# A minibinder on the helical surface of Rhodococcus chorismate mutase

The binder covered a largely helical surface of chorismate mutase from Rhodococcus, where exposed leucines, methionines and alanines lay among polar and charged side chains, bordered by short loops. The binder, a 93-residue miniprotein, met this surface with its second and fourth helices.

Target sequence, possibly a single domain of the enzyme: MTVQLDSPGFESAREVVSAQEDLGRLFDEIGTLDAQILEAIERRSELSRRAGIAAKESGTARQAQNHEMRVLDRFAELGADGKTLAMTLLRLGRTRLSS

Starting binder sequence: PLELVKSNYRELSQSDDPWIAAESAVLLENIERFERQGALRNEGSLEGLARAARRLIEAEEAGESDDAIEDAFLDLSLALLSVVWDAMAVLLQ

Co-folded model of the target and the binder:
Amino acid sequence: MTVQLDSPGFESAREVVSAQEDLGRLFDEIGTLDAQILEAIERRSELSRRAGIAAKESGTARQAQNHEMRVLDRFAELGADGKTLAMTLLRLGRTRLSS
Amino acid sequence: PLELVKSNYRELSQSDDPWIAAESAVLLENIERFERQGALRNEGSLEGLARAARRLIEAEEAGESDDAIEDAFLDLSLALLSVVWDAMAVLLQ
């Protein structure tokens, strides 16, 4: 009737469950941040498209280029990944502006 | 590659598209400013910029579609930002 299991199994099973719960909480927190990042990217892209239209309508090419250079400077702290992120954000913010 | 960049941007400053012309003139001013600062040392990104500018010139001359010209202009803008990134790295040294 009774099957004996080695004693270490109970502590190992509890440790595995706790590690799985900790990992689950980390993924939930990362997911929350990812959602916030996506929302910020979407809002930034919308504002950038509106700014690009306004710059084209007012002929303010110098101000627009100065802004883009400041974006690159802001992301410089992240090294090569910062360049990739900044250029991706600037691409997402550029709208095809046809006459 | 720097002289080719300058030559291509002078040509683009004459574009029939007023926005391309205006942006190209400002880009040339910025390139010349970085040159005076000694910051234009990465020939790879300068070659990329020269090619992107030539591609846009050719698209306009060939009368390619508005979408093709806009794509070439976006590519030019991104190539410029790579040159700017490299120039900023030089200025930090």

All structures and effects here were computed rather than measured, and real binding may differ. Each mutant was built on the running best, initially the starting binder, and compared with it.

## The contact patches of helices 2 and 4

For the binder carrying p.Trp85Glu, predicted association with the target was strongly disfavored relative to the running best. Trp85, on binder helix 4, had rested against target Leu72, Ala76, Gly82 and Lys83. The mutant could not be placed reliably, but trading a broad aromatic ring for a charge probably suited this mostly nonpolar patch poorly.

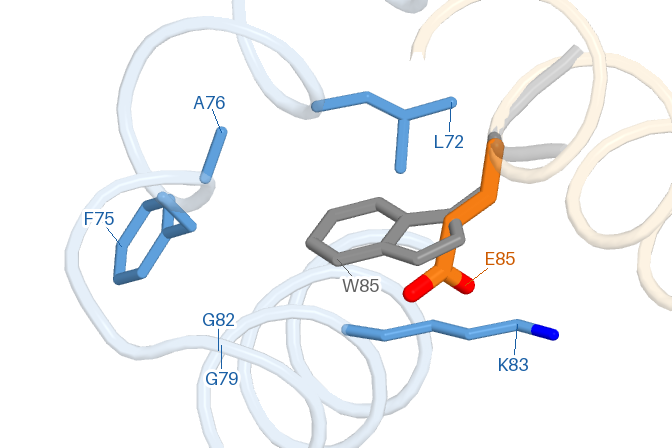
The p.Trp85Glu edit laid onto the earlier pose, with the old side chain gray, the new one orange, and target residues including Leu72, Ala76 and Lys83 blue. Only one of the repeated predictions is pictured each time, with dashes for its possible hydrogen bonds; some don't hold up in repeat predictions, and the text doesn't count them.

When p.Trp19Met was applied, predicted binding fell steeply. Trp19, on binder helix 2, had spanned target Ala55, Lys56, Gly59, Thr60 and Ala61, across a loop and its flanking helical residues. No dependable pose emerged; methionine, although hydrophobic, presumably lacked the flat area to cover that stretch.

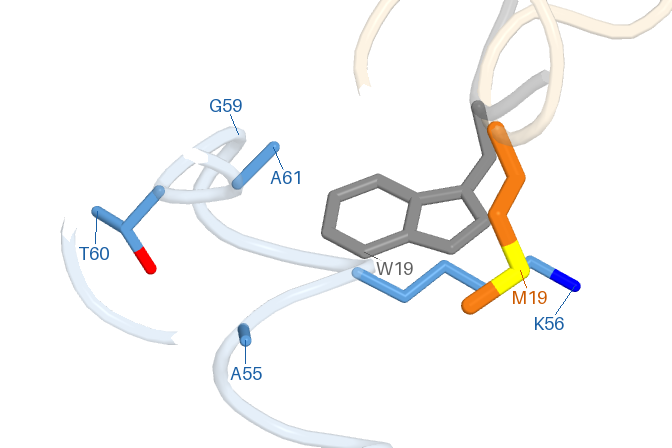
The p.Trp19Met edit beside target Ala55, Lys56 and Gly59 to Ala61.

The edit p.Asn30Ile was predicted to reduce affinity greatly compared with the running best. Asn30 on binder helix 2 had hydrogen-bonded to target Gln65 and touched Met69. The new arrangement was uncertain, but an isoleucine side chain cannot form that bond, which likely contributed.

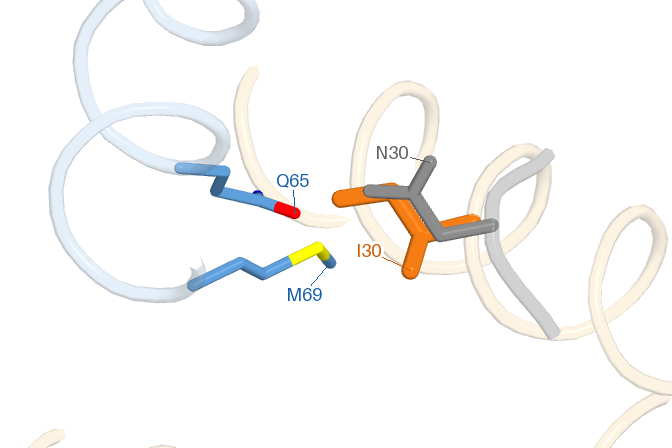
The p.Asn30Ile edit on the earlier pose, with target Gln65 and Met69.

The prediction marked p.Val26Ser as probably a much worse binder. Val26, a turn earlier on binder helix 2, had nestled against target Ala61, Arg62 and Gln65. Small, polar serine may have left that space underfilled, though its contacts could not be established.

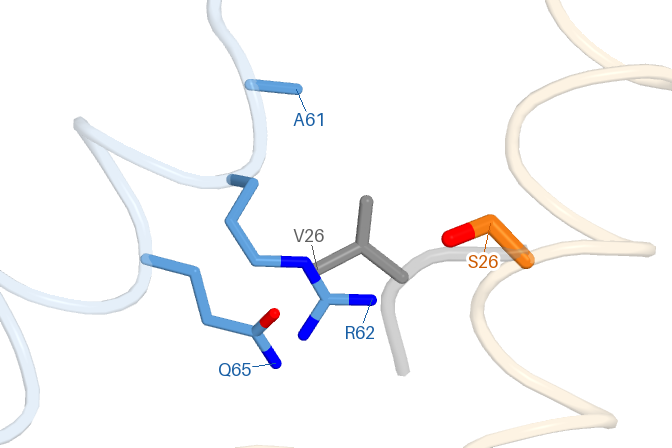
The p.Val26Ser edit among target Ala61, Arg62 and Gln65.

## The target's loops and the helical surface between them

With p.Ala22Phe and p.Leu74Ala together, modelled association was heavily disfavored. Ala22 on binder helix 2 had only grazed target Ala61, while Leu74 on helix 4 had leaned on Arg94 in a target loop. The complex was poorly defined, and either added bulk at one site or lost packing at the other could have been responsible.

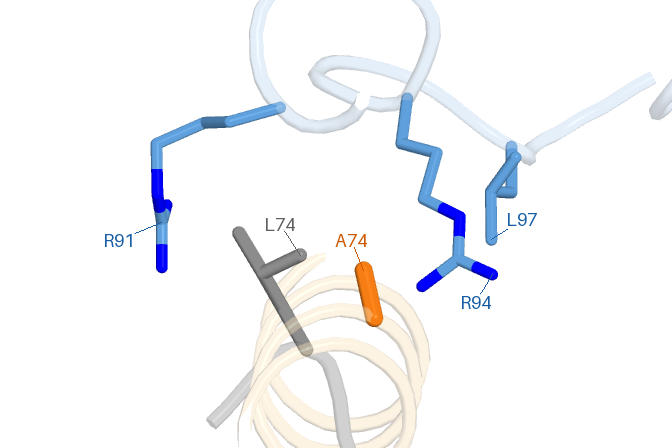
The p.Leu74Ala edit near target Arg91, Arg94 and Leu97.

When p.Ala22Ile was applied alone, expected binding stayed about flat. Isoleucine made fuller contact with target Ala61 than alanine had, so the position had some room, but filling it brought no evident benefit. The edit was not kept.

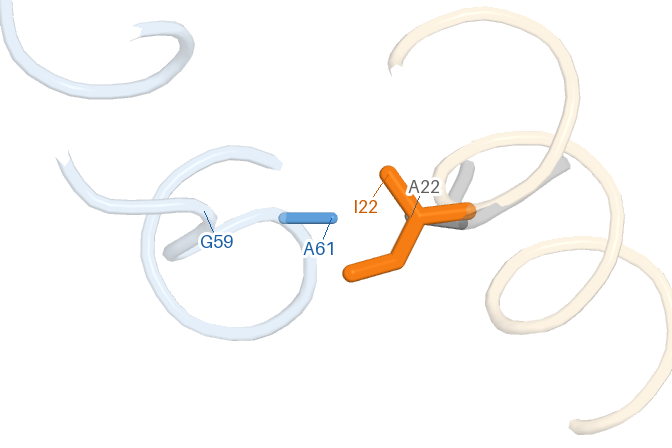
The p.Ala22Ile edit beside target Gly59 and Ala61.

The pair p.Glu70Met and p.Leu78Val was predicted to reduce affinity sharply. On binder helix 4, Glu70 had lain against target Arg96, and Leu78 against target Met87 and Arg91. One edit removed a negative charge near an arginine and the other shortened a hydrophobic side chain. No reliable pose resulted, and their effects could not be separated here.

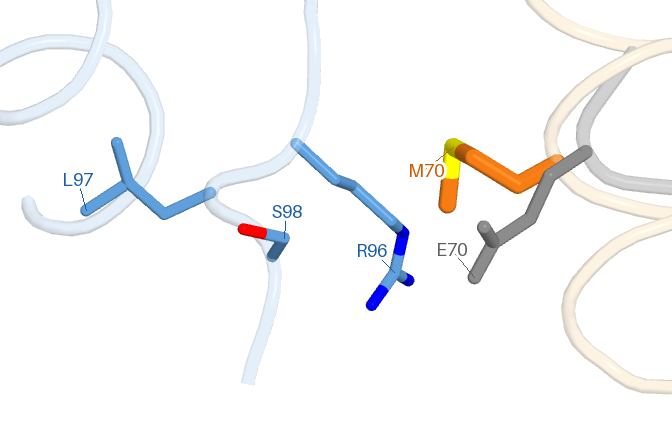
The p.Glu70Met edit near target Arg96, Leu97 and Ser98.

The p.Glu70Val mutant was computed to be probably a worse binder than the running best. Its placement was unsettled, but valine, like methionine, lacked the charge that may have suited binder Glu70 to its neighbor, target Arg96.

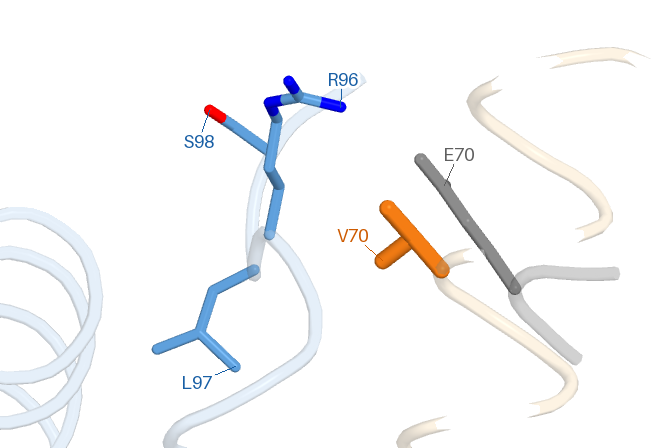
The p.Glu70Val edit near target Arg96, Leu97 and Ser98.

For the binder carrying p.Ala22Trp and p.Trp85Leu, predicted association was strongly disfavored. The first edit put a large ring where alanine had skimmed target Ala61; the second removed the ring covering target Leu72 and Ala76. Crowding and lost coverage were both plausible, with no trustworthy structure to decide between them.

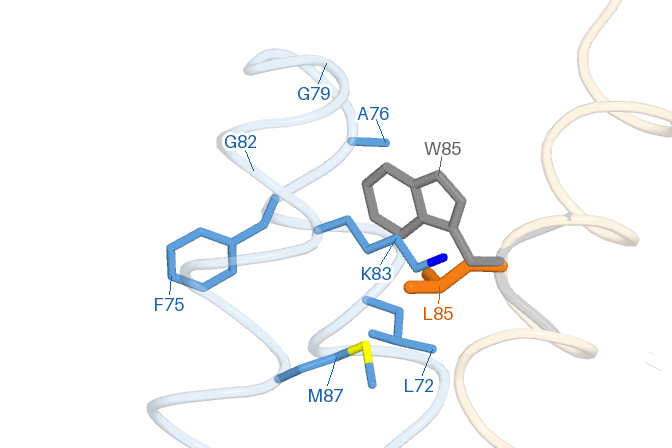
The p.Trp85Leu edit on the earlier pose, with target residues including Leu72, Ala76 and Lys83.

With p.Trp19Tyr applied, modelled binding went down. Tyrosine kept an aromatic ring where tryptophan had covered the target loop at Gly59 and Thr60, yet gave no clear pose. Together with the methionine result, this suggested that the site favored tryptophan's particular size and shape.

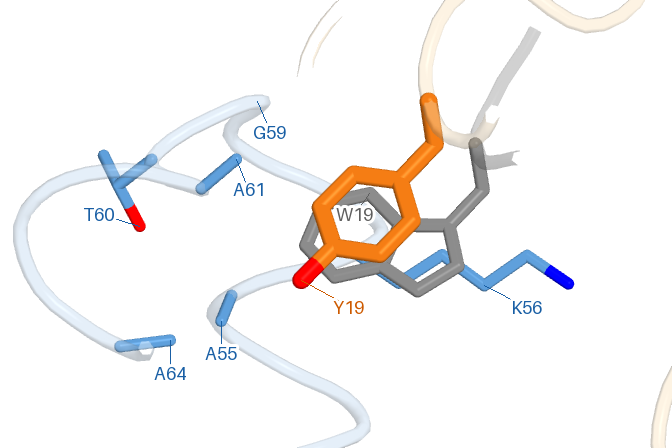
The p.Trp19Tyr edit beside target residues including Ala55, Lys56, Thr60 and Ala61.

Combining p.Arg33Met and p.Leu74Asp was predicted to reduce affinity greatly. Arg33 on binder helix 2 had only brushed target Met69, whereas binder Leu74 had rested on target Arg94. Aspartate might seem a natural partner for arginine, but no convincing complex formed. Both mutants lacking Leu74 fared badly, hinting that its nonpolar packing mattered, although each carried a second edit.

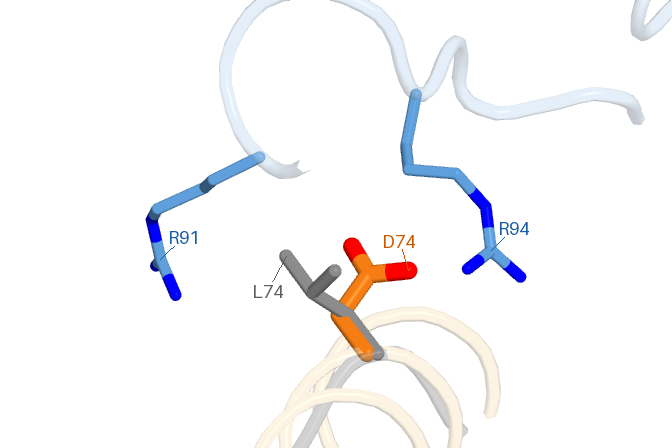
The p.Leu74Asp edit on the earlier pose, with target Arg91 and Arg94.

The prediction for p.Leu81Gln pointed to a much worse binder. Leu81 on binder helix 4 had met target Leu72 and Leu90. The new contacts were unresolved, but burying an amide among leucines would probably have left its hydrogen-bonding groups without partners.

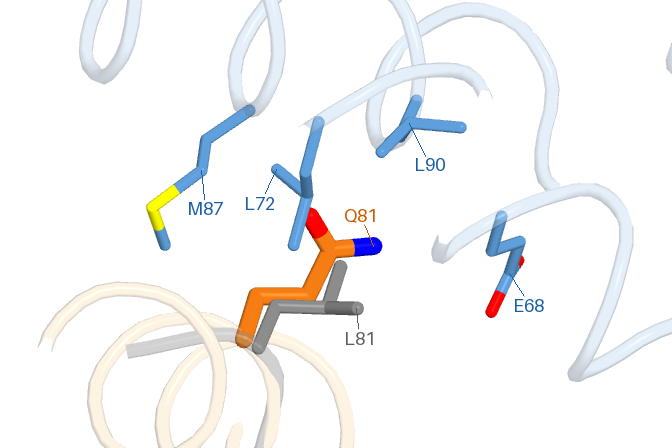
The p.Leu81Gln edit on the earlier pose, with target Glu68, Leu72, Met87 and Leu90.

## Helix 2 beside target Ala61 and Gln65

For the binder carrying p.Ala22Glu, predicted association was on par with the running best. Where alanine had made only glancing contact, glutamate lay against target Gly59 and Ala61 and hydrogen-bonded to the Ala61 backbone. The cost of stripping water from its charge may have offset these gains, and the edit was not retained.

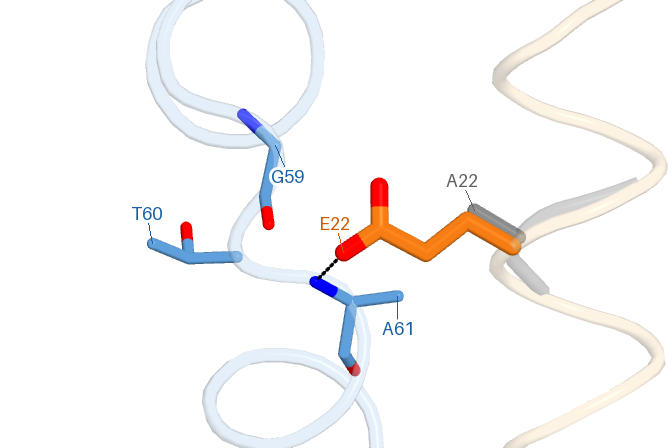
The p.Ala22Glu edit beside target Gly59, Thr60 and Ala61.

When p.Glu23Gln was applied, computed binding stayed roughly level. Binder Glu23 had made a backbone hydrogen bond with target Gln65 and a salt bridge with target Arg94. Glutamine kept the former and lost the latter, while adding another hydrogen bond to Gln65 and packing against it and Ala61. Binder Leu27 also lost its contact with Gln65. Gains and losses apparently balanced, and the starting binder remained the running best.

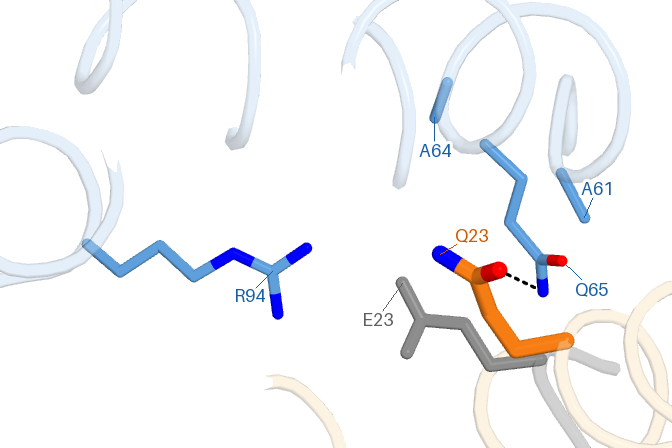
The p.Glu23Gln edit among target Ala61, Ala64, Gln65 and Arg94.

The pair p.Glu23Ser and p.Leu27Ser was predicted to enhance affinity greatly. On binder helix 2, Ser23 kept the backbone hydrogen bond with target Gln65 but gave up the Arg94 salt bridge, while Ser27 replaced leucine's packing against Gln65 with a hydrogen bond. Over on helix 4, binder Ser82 gained a hydrogen bond to target Lys83. Smaller polar side chains may have suited the Gln65 amide and let both helices settle, though neither edit was tested alone. This mutant became the running best, and both edits were carried forward.

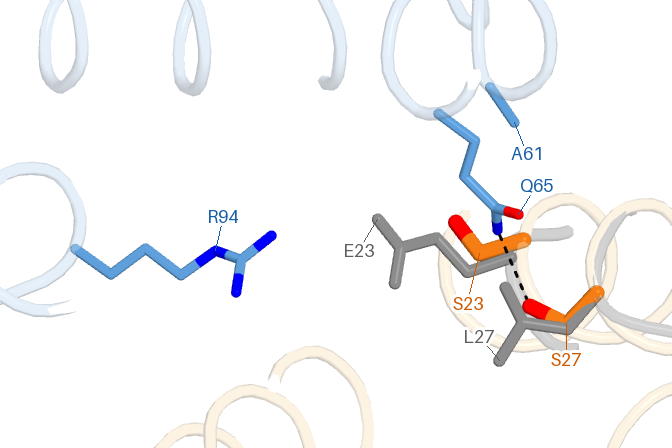
The p.Glu23Ser and p.Leu27Ser edits with target Ala61, Gln65 and Arg94.

## The C-terminal stretch of helix 4

The mutant with p.Arg33Leu and p.Ser82Trp was modelled as probably a worse binder than the running best. Binder Leu33 lost arginine's faint touch on target Met69. Binder Trp82 lay against target Lys83 and Met87, but without serine's hydrogen bond to Lys83. The added bulk may have been a poor exchange for that bond, although either edit could have caused the decline.

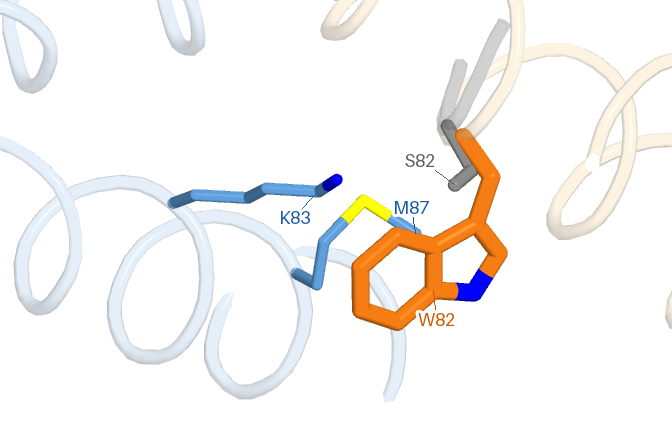
The p.Ser82Trp edit beside target Lys83 and Met87.

For the binder carrying p.Trp85Gln, predicted association was disfavored. In the running best, Trp85 had covered target Leu72, Phe75, Ala76, Gly82 and Lys83. Glutamine still reached Leu72 and Lys83, touched Met87 and hydrogen-bonded to the Lys83 backbone, but it left the rest of the patch, and binder Ser82 lost its bond to Lys83. As the glutamate and leucine mutants had hinted, broad aromatic coverage seemed hard to replace.

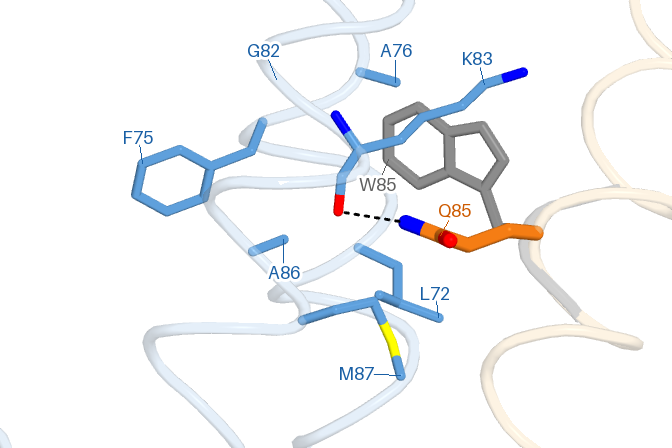
The p.Trp85Gln edit among target residues including Leu72, Phe75, Lys83 and Met87.

The edit p.Leu92Arg was predicted to enhance affinity compared with the running best. Leu92, near the end of binder helix 4, had made no lasting contact with the target, whereas arginine formed a salt bridge with target Asp73. Binder Phe34 also came to rest against target Met69. The long, positive side chain probably helped by reaching an acidic partner at the edge of the site, and the edit was kept.

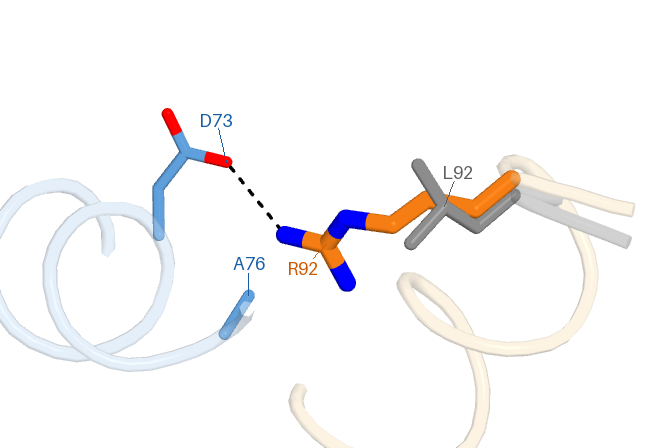
The p.Leu92Arg edit beside target Asp73 and Ala76.

## The whole interface

The best design overall carried p.Glu23Ser, p.Leu27Ser and p.Leu92Arg. It was predicted to bind far better than the starting binder, and its interface was modelled with confidence.

Final binder sequence: PLELVKSNYRELSQSDDPWIAASSAVSLENIERFERQGALRNEGSLEGLARAARRLIEAEEAGESDDAIEDAFLDLSLALLSVVWDAMAVLRQ

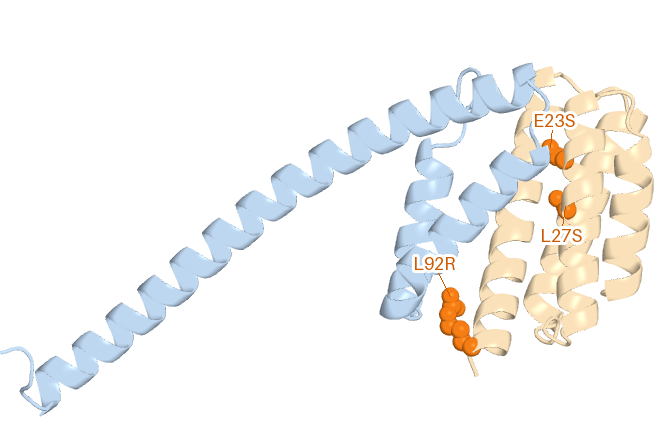
The final complex, with the target pale blue, the binder pale orange and side chains that differ from the start as orange spheres.

The predictions favored a binder anchored by two tryptophans, Trp19 over the target loop at Gly59 and Thr60, and Trp85 over the patch around target Leu72 and Ala76. Between them, they favored hydrophobic side chains at binder positions 26 and 81, and possibly the leucines at 74 and 78, which were changed only in paired edits. Around target Gln65, they preferred compact hydrogen-bonding residues: binder Asn30, with Ser23 and Ser27 as a pair.

At the edges, the predictions favored complementary charge, with binder Arg92 facing target Asp73. They also favored keeping binder Glu70, although its contact with target Arg96 was not evident in the final interface. Binder position 22 tolerated isoleucine or glutamate without benefit. The edits to avoid, by these predictions, were shrinking either tryptophan, making the hydrophobic contacts polar, and removing the hydrogen-bonding amide at binder position 30.